Target, the Tctex-type dynein light chain: MDDSREESQFIVDDVSKTIKEAIETTIGGNAYQHDKVNNWTGQVVENCLTVLTKEQKPYKYIVTAMIMQKNGAGLHTASSCYWNNDTDGSCTVRWENKTMYCIVSVFGLAV

Starting antibody Fv, heavy chain (HC) and light chain (LC): VH: EVQLVQSGAEVKKPGESLKISCKGSGYDIAKHWMHWVRQAPGQRLEWMGSINDYYNRLAYNQKFKDRFVFSLDTSVSTAYLQISSLKAEDTAVYYCARELGLFFDYWGQGTTVTVSS VL: DIQMTQSPSSVSASVGDRVTITCSASQGISFFLNWYQQKPGKAPKLLIYHIFILKSGVPSRFSGSGSGTDFTLTISSLQPEDFATYYCQYLGLHPVTFGGGTKLEIK

Computed backbone of the complex, before any changes:
Amino acid sequence: MDDSREESQFIVDDVSKTIKEAIETTIGGNAYQHDKVNNWTGQVVENCLTVLTKEQKPYKYIVTAMIMQKNGAGLHTASSCYWNNDTDGSCTVRWENKTMYCIVSVFGLAV
Amino acid sequence: EVQLVQSGAEVKKPGESLKISCKGSGYDIAKHWMHWVRQAPGQRLEWMGSINDYYNRLAYNQKFKDRFVFSLDTSVSTAYLQISSLKAEDTAVYYCARELGLFFDYWGQGTTVTVSS
Amino acid sequence: DIQMTQSPSSVSASVGDRVTITCSASQGISFFLNWYQQKPGKAPKLLIYHIFILKSGVPSRFSGSGSGTDFTLTISSLQPEDFATYYCQYLGLHPVTFGGGTKLEIK
């Protein structure tokens, strides 16, 4: 018998799908709008957290979202975690359309 | 293309049981929350509960925890609602609905259940 | 649990009228508010999700607004095919709840 199931692990492909759906349902079909991005970033984060929470996996989650207008500026980000490599995980999705980027990271720490 | 196709209308007597099917196509039924919604004649929509097979989760509206059982058979991509010890007040249309992105994007056509003596 | 209160319970209006339907939540529900249209004998259809966003294929005469606990569905110029019952829905964490519905009748 396997000593773990998919529901008890951080599955990057599943989290990636959750992130992509949150982004698409929130900002898909929209161009960058400076007066809306504050609300959009908050909504993407809360969408991801709510979907992940309903799965009821034994995890604490951290979700970050960035929206950046496409105007030639560069962006570089990095993260590092001191955690349990066997149980903890992360997933970053880099989404874009014609006018903007949306970069979302989910970190899951097993409890 | 996503579709949810439910089993046909049922006429039953009090005390009998029935099992409504909802066949999903065009997506992986196991990896999405499937919801059941009841609508008695002339009444509002009433959420009964939901199932997600992939995460092994069931959620019931407390009103429906007793005689109502949700299940899913992934081999035939079909969700089921089983109702036991039928009562006249179970007369309603029963819908299945798929959740995507915190909304119901597809609904089954409904299964009319009539319970009468 | 979150209770959704919808008003009016019914409204009668003429083609071309502007119609407003309201929905109130018992507590703040963030953006977790959806609207469905149901025609007699048919399953509900999604109109608007997350307060404002029109489902693909939904006419632009439909719009949603609101925040916190108070939300509105507006039909800017009523058409004959808009005869239906409209439901708001809270869908975030469980349980999911629906408003009582608003029946829209066309004169």
């Amino acid at each position: 018998m396997d000593d773990s199931r998919e529901e008890s692990q951080f599955i990057v492909d599943d989290v990636s799908k959750t992130i992509k759906e949150a982004i698409e349902t929130t900002i898909g079909g929209n161009a960058y709008q400076h007066d809306k991005v504050n609300n959009w970033t908050g909504q993407v984060v809360e969408n991801c957290l709510t979907v992940l929470t309903k799965e009821q996996k034994p995890y604490k989650y951290i979700v970050t979202a960035m929206i950046m207008q496409k105007n030639g500026a560069g962006l570089h980000t990095a993260s590092s975690c001191y955690w349990n490599n066997d149980t903890d995980g992360s997933c970053t999705v880099r989404w874009e359309n014609k006018t903007m980027y949306c970069i979302v990271s989910v970190f899951g720490l097993a409890v | 293309e996503v579709q949810l196709v439910q089993s046909g209308a049922e006429v039953k007597k009090p005390g009998e049981s029935l099992k409504i099917s909802c066949k999903g196509s065009g997506y992986d039924i196991a990896k999405h929350w499937m919801h059941w919604v009841r609508q008695a004649p002339g009444q509002r929509l009433e959420w009964m509960g939901s199932i997600n097979d992939y995460y092994n989760r069931l959620a019931y509206n407390q009103k429906f925890k007793d005689r109502f059982v949700f299940s899913l058979d992934t081999s035939v991509s079909t969700a089921y609602l089983q109702i036991s010890s039928l009562k006249a007040e179970d007369t309603a249309v029963y819908y299945c609905a798929r959740e995507l992105g915190l909304f119901f994007d597809y609904w089954g056509q409904g299964t009319t259940v009539t319970v009468s003596s | 649990d979150i209770q959704m209160t919808q008003s009016p319970s019914s409204v009668s209006a003429s083609v071309g009228d502007r119609v407003t339907i309201t929905c109130s939540a018992s507590q703040g529900i963030s953006f977790f508010l959806n609207w469905y249209q149901q025609k007699p004998g048919k399953a509900p259809k999604l109109l608007i999700y997350h307060i404002f966003i029109l489902k693909s294929g939904v006419p632009s005469r439909f719009s949603g607004s609101g925040s916190g606990t108070d939300f509105t569905l507006t039909i800017s110029s009523l058409q004959p095919e808009d005869f239906a019952t409209y439901y708001c829905q809270y869908l975030g964490l469980h349980p999911v709840t629906f408003g009582g519905g608003t029946k829209l009748e066309i004169k």

The site is mostly helical. One part runs from target E6 and E7 through D14, K17 and E21 to T25 and T26. Another includes target Q43, E46, N47, T50, V51, K54 and E55, followed by loop residues Q56 and K57. Numbering is sequential along each chain. All complexes here are modeled, and the binding outcomes drawn from them are predictions rather than measurements. The starting Fv is the first template.

## Mutant 1

HC Y to R at position 55, with LC F to V at 32, H to Y at 50 and H to Q at 94, is predicted to weaken binding greatly. HC R55 leaves the tyrosine's place against target E55 and K57 for the backbone of E6 and E7. LC V32 no longer reaches target E46 and T50, while target K54 loses both LC H94 and its hydrogen bond to the LC G92 backbone. New contacts from LC Y50 to target T25 and N47 apparently cannot compensate.

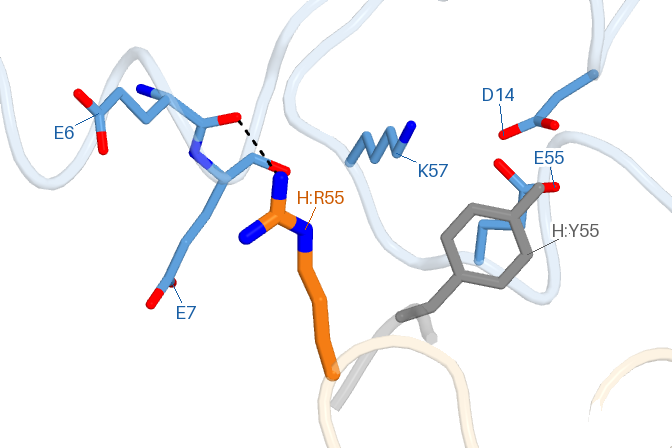
HC Y to R at 55 near target E6, E7, D14, E55 and K57, with the old side chain gray, the new one orange and target residues blue. Only one of the repeated predictions is pictured each time, with dashes for its possible hydrogen bonds; only those that persist from model to model count as bonds in the text.

## Mutant 2

The combination of HC R to Y at position 57 and LC G to F at 92, L to V at 93 and H to D at 94 is computed to be highly unfavorable. No reliable complex emerges. In the template, LC 92 to 94 meet target T50, T53 and K54, and HC R57 hydrogen-bonds to the backbone of target E55 and Q56. A ring replacing glycine could crowd this patch, though any of the mutations may contribute.

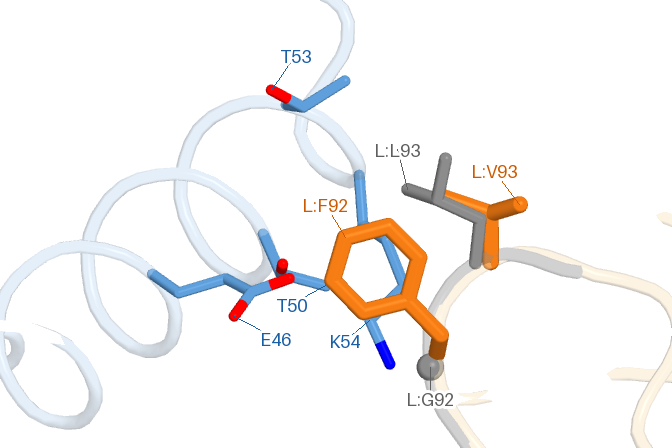
LC G to F at 92 and L to V at 93, overlaid on the template's pose near target E46, T50, T53 and K54.

## Mutant 3

HC Y to R at position 55, R to H at 57 and L to T at 102, plus LC G to W at 92, are predicted to weaken binding sharply. The placement of the Fv becomes uncertain. HC L102 normally rests on target N47, T50 and V51, which the smaller, more polar threonine would probably cover less well. The mutant also disturbs both HC contacts with target E55 and puts bulk beside target K54.

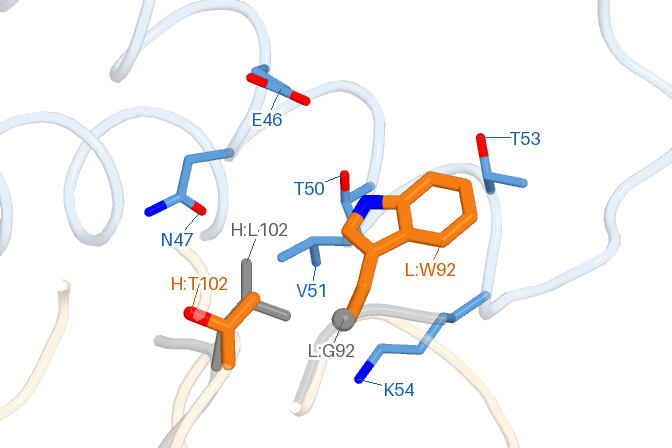
LC G to W at 92 and HC L to T at 102, laid onto the template's pose beside target N47, T50, V51 and K54.

## Mutant 4

Changing HC H to Y at position 32 and R to K at 57, along with LC S to N at 30 and L to H at 93, is computed to be very unfavorable. The pose is again unresolved. Lysine keeps the charge of HC R57 but lacks the broad guanidinium group that suits hydrogen bonding to backbone. LC S30's bond to target E46 and LC L93's packing on target T50 and T53 are also at risk.

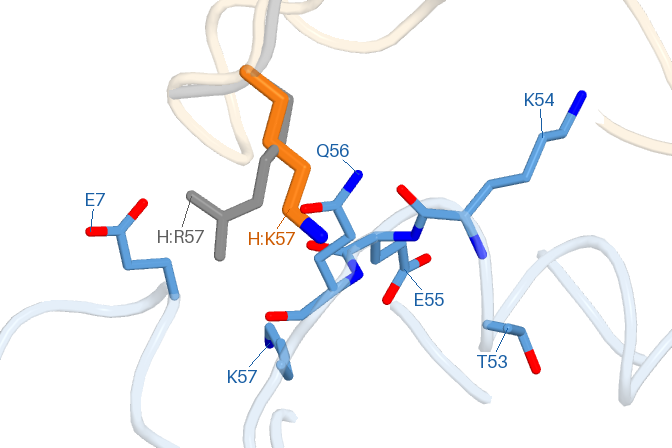
HC R to K at 57, superimposed on the template's pose near target E7, E55, Q56 and K57.

## Mutant 5

HC N to L at position 52 is predicted to strengthen binding. The asparagine has no stable target contact, and the leucine only grazes target E55, so direct contact explains little. Its neighbors shift, however: HC Y55 trades its hydrogen bond to target E55 for one to D14, and HC R57 gains one to the backbone of target E7. Leucine may help by reseating CDR-H2. This mutant becomes the template.

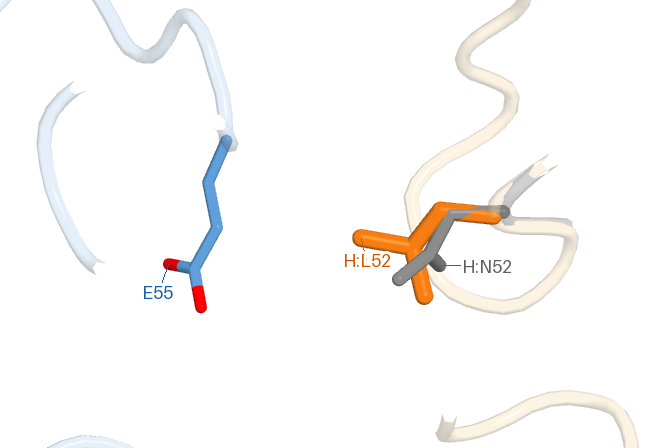
HC N to L at 52 beside target E55.

## Mutant 6

With HC Y to K at position 54, predicted binding is essentially unchanged. The tyrosine packs against target D14 and hydrogen-bonds to it, whereas lysine forms a salt bridge. The charge pair seems to be worth about as much as the contacts it replaces. The template keeps Y54.

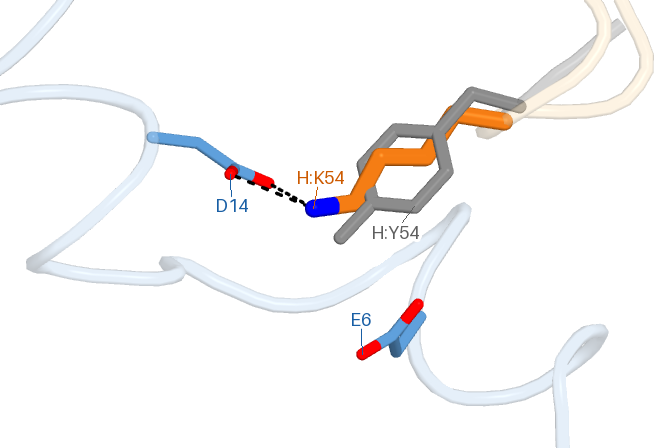
HC Y to K at 54 with target E6 and D14.

## Mutant 7

HC L to R at position 102 and F to Y at 103, together with LC F to S at 31 and L to M at 93, are predicted to weaken binding severely. The model finds no dependable pose. All the replaced residues are hydrophobic contacts: HC L102 and LC L93 around target T50, HC F103 on target T25, and LC F31 along target Q43, E46 and N47. Burying arginine near target V51 could be costly, but its effect is not isolated.

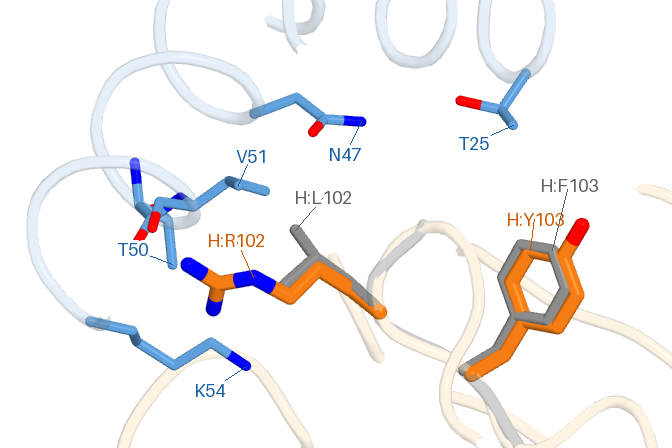
HC L to R at 102 and F to Y at 103, overlaid on the template's pose near target T25, N47, T50 and V51.

## Mutant 8

LC S to R at position 30 is computed to be roughly neutral. Serine's hydrogen bond to target E46 gives way to a salt bridge and packing, but LC F32 loses its own contact with that glutamate. The gain and loss may cancel, and the template retains S30.

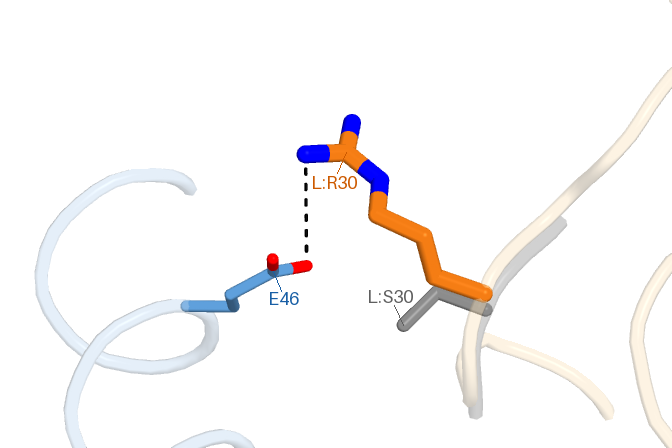
LC S to R at 30 next to target E46.

## Mutant 9

LC F to L at position 31 is predicted to weaken binding. Phenylalanine lies across target Q43, E46 and N47, while leucine holds only Q43. Hydrophobicity alone seems insufficient here, where a broad, flat ring can span neighboring helical turns.

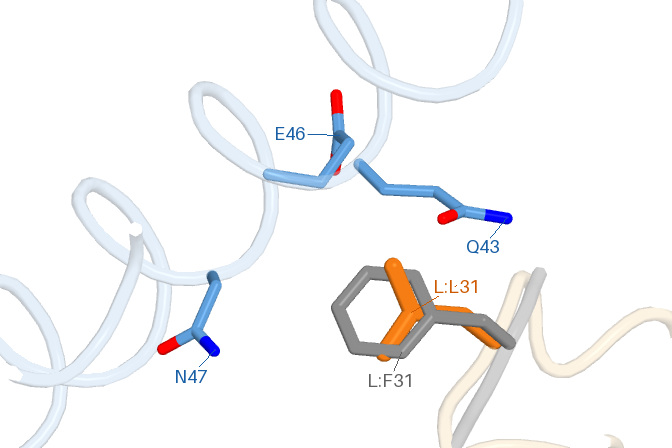
LC F to L at 31 against target Q43, E46 and N47.

## Mutant 10

At the same position, LC F to D at 31 is computed to be strongly unfavorable. No trustworthy pose remains. Aspartate gives up the ring's packing and would bring a negative charge near target E46, which plausibly makes it more damaging than leucine.

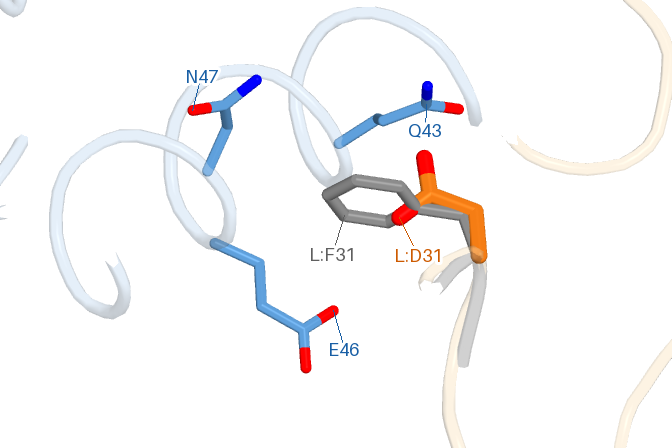
LC F to D at 31, laid onto the template's pose by target Q43, E46 and N47.

## Mutant 11

A large weakening of binding is predicted for HC N to Y at position 56 and L to Q at 102, combined with LC F to N at 31 and H to Q at 50. The complex cannot be modeled with confidence. HC N56 and LC H50 only brush the target in the template, so suspicion falls more on the polar replacements for HC L102 and LC F31, which both cover target N47.

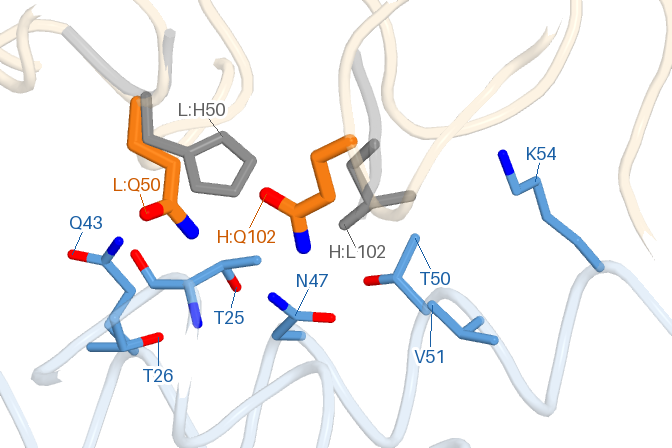
HC L to Q at 102 and LC H to Q at 50, superimposed on the template's pose near target T25, Q43, N47, T50 and V51.

## Mutant 12

HC K to D at position 31, Y to K at 54 and G to Q at 101, with LC S to R at 30, are computed to be favorable. HC K31 sits near the like-charged target K17, and aspartate turns that repulsion into a salt bridge. Where glycine barely reaches target N47, HC Q101 packs on target E21, A22 and T25 and hydrogen-bonds to the T18 backbone. HC K54 and LC R30 pair with target D14 and E46, respectively. LC H50 engages target Q43, while LC F31 slips off target N47.

Since HC K54 and LC R30 are each about neutral alone, the gain probably involves HC D31, Q101 or both, though neither is tested separately. All four mutations enter the template.

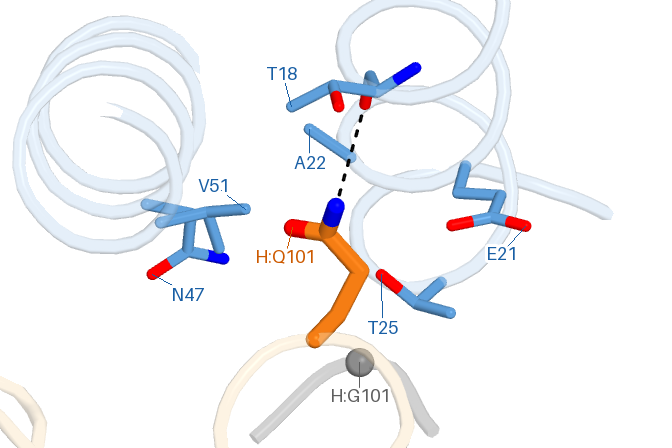
HC G to Q at 101 among target T18, E21, A22, T25, N47 and V51.

## Mutant 13

HC Y to R at position 55 and Q to W at 101, plus LC R to G at 30 and F to N at 31, are predicted to weaken binding substantially. HC R55 hardly meets the target, whereas the tyrosine packs on E6, E7, E55 and K57 and bonds to D14. HC W101 packs on target K17, T18 and E21 without glutamine's hydrogen bond, and the HC D31 salt bridge to K17 disappears. LC G30 gives up the bridge to target E46. LC N31 hydrogen-bonds to target Q43 and N47, evidently too little to offset these losses.

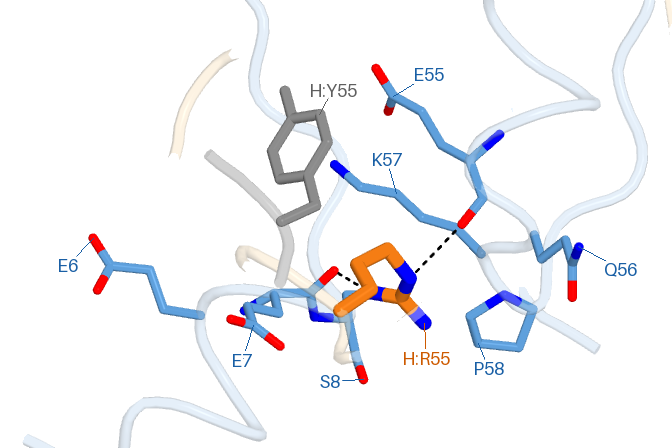
HC Y to R at 55 near target E6, E7, S8, E55 and K57.

## Mutant 14

The set of HC R to F at position 57, L to G at 102 and F to G at 103, with LC G to S at 92, is computed to be markedly unfavorable. The Fv adopts a different pose. The glycines strip CDR-H3 of packing on target T25, N47, T50 and V51. HC F57, whose ring cannot make arginine's bonds to target E7, E55 and Q56, lands on Q43 and E46 instead. LC S92 bonds to target E21 and K54, but the lost anchors probably matter more.

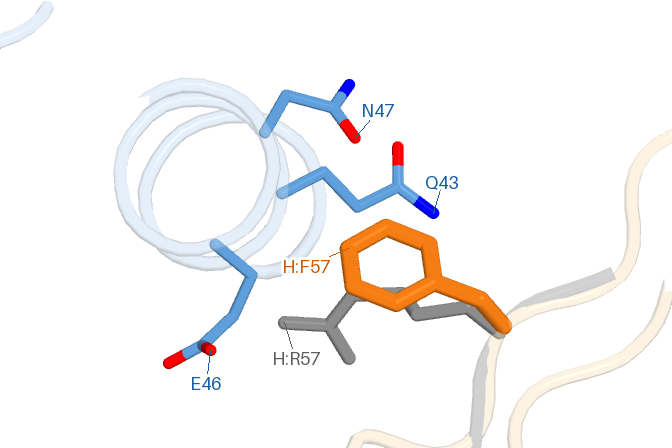
HC R to F at 57 by target Q43, E46 and N47, with the template laid onto the new pose.

## Mutant 15

HC L to N at position 52 and K to N at 54, alongside LC F to N at 31 and L to Y at 93, are predicted to weaken binding. HC N54 loses the salt bridge to target D14. LC N31 swaps packing on target Q43 and E46 for a hydrogen bond to N47, and LC Y93 keeps target T50 and T53 but not K54. With HC N52 restored, HC Y55 leaves target E6 and E7 and HC R57 loses its E7 backbone bond, consistent with leucine positioning this loop.

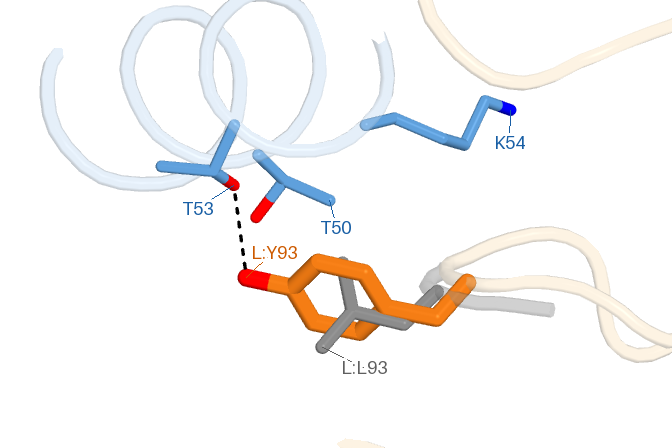
LC L to Y at 93 beside target T50, T53 and K54.

## Final design and target preferences

The best design is mutant 12: VH: EVQLVQSGAEVKKPGESLKISCKGSGYDIADHWMHWVRQAPGQRLEWMGSILDKYNRLAYNQKFKDRFVFSLDTSVSTAYLQISSLKAEDTAVYYCARELQLFFDYWGQGTTVTVSS VL: DIQMTQSPSSVSASVGDRVTITCSASQGIRFFLNWYQQKPGKAPKLLIYHIFILKSGVPSRFSGSGSGTDFTLTISSLQPEDFATYYCQYLGLHPVTFGGGTKLEIK

It carries HC D31, L52, K54 and Q101 and LC R30. Its modeled interface is confident, and it is predicted to bind much more strongly than the starting Fv.

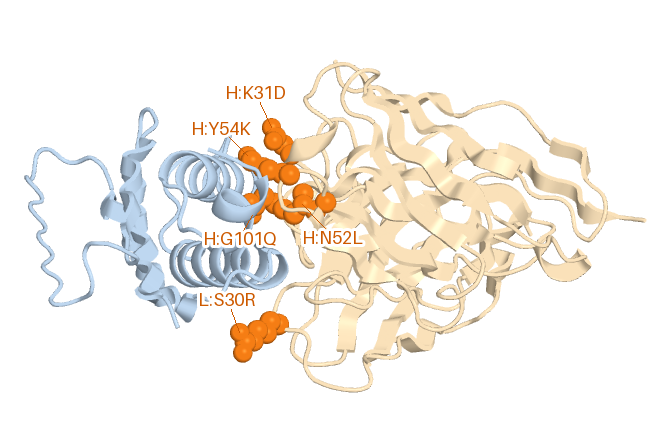
The whole final complex, target pale blue and Fv pale orange, with side chains that differ from the start as orange spheres.

The predictions favor hydrophobic cover on the target helices: HC L102 over N47, T50 and V51, HC L100 and F103 at T25, and LC F32 and L93 around T50. At LC 31, an aromatic ring against target Q43 and E46 is preferred to leucine or aspartate. Target K54 is held by HC W33, the acidic HC E99, LC H94 and the LC G92 backbone. In CDR-H2, the favored arrangement is L52 alongside Y55 and R57, which reach target E7 and the stretch from E55 to K57.

An acid at HC 31 facing target K17 and a glutamine at HC 101 reaching target T18 to T25 are favored as part of a group. Positive residues opposite target D14 and E46 are tolerated, with no clear predicted gain alone.

The predictions argue against a negative charge at LC 31 and, from combined mutants only, against polar or tiny residues at HC 102, bulk at LC 92, and replacing HC Y55 or R57. Although the site is rich in acids, added positive charge is no substitute for packing in these models.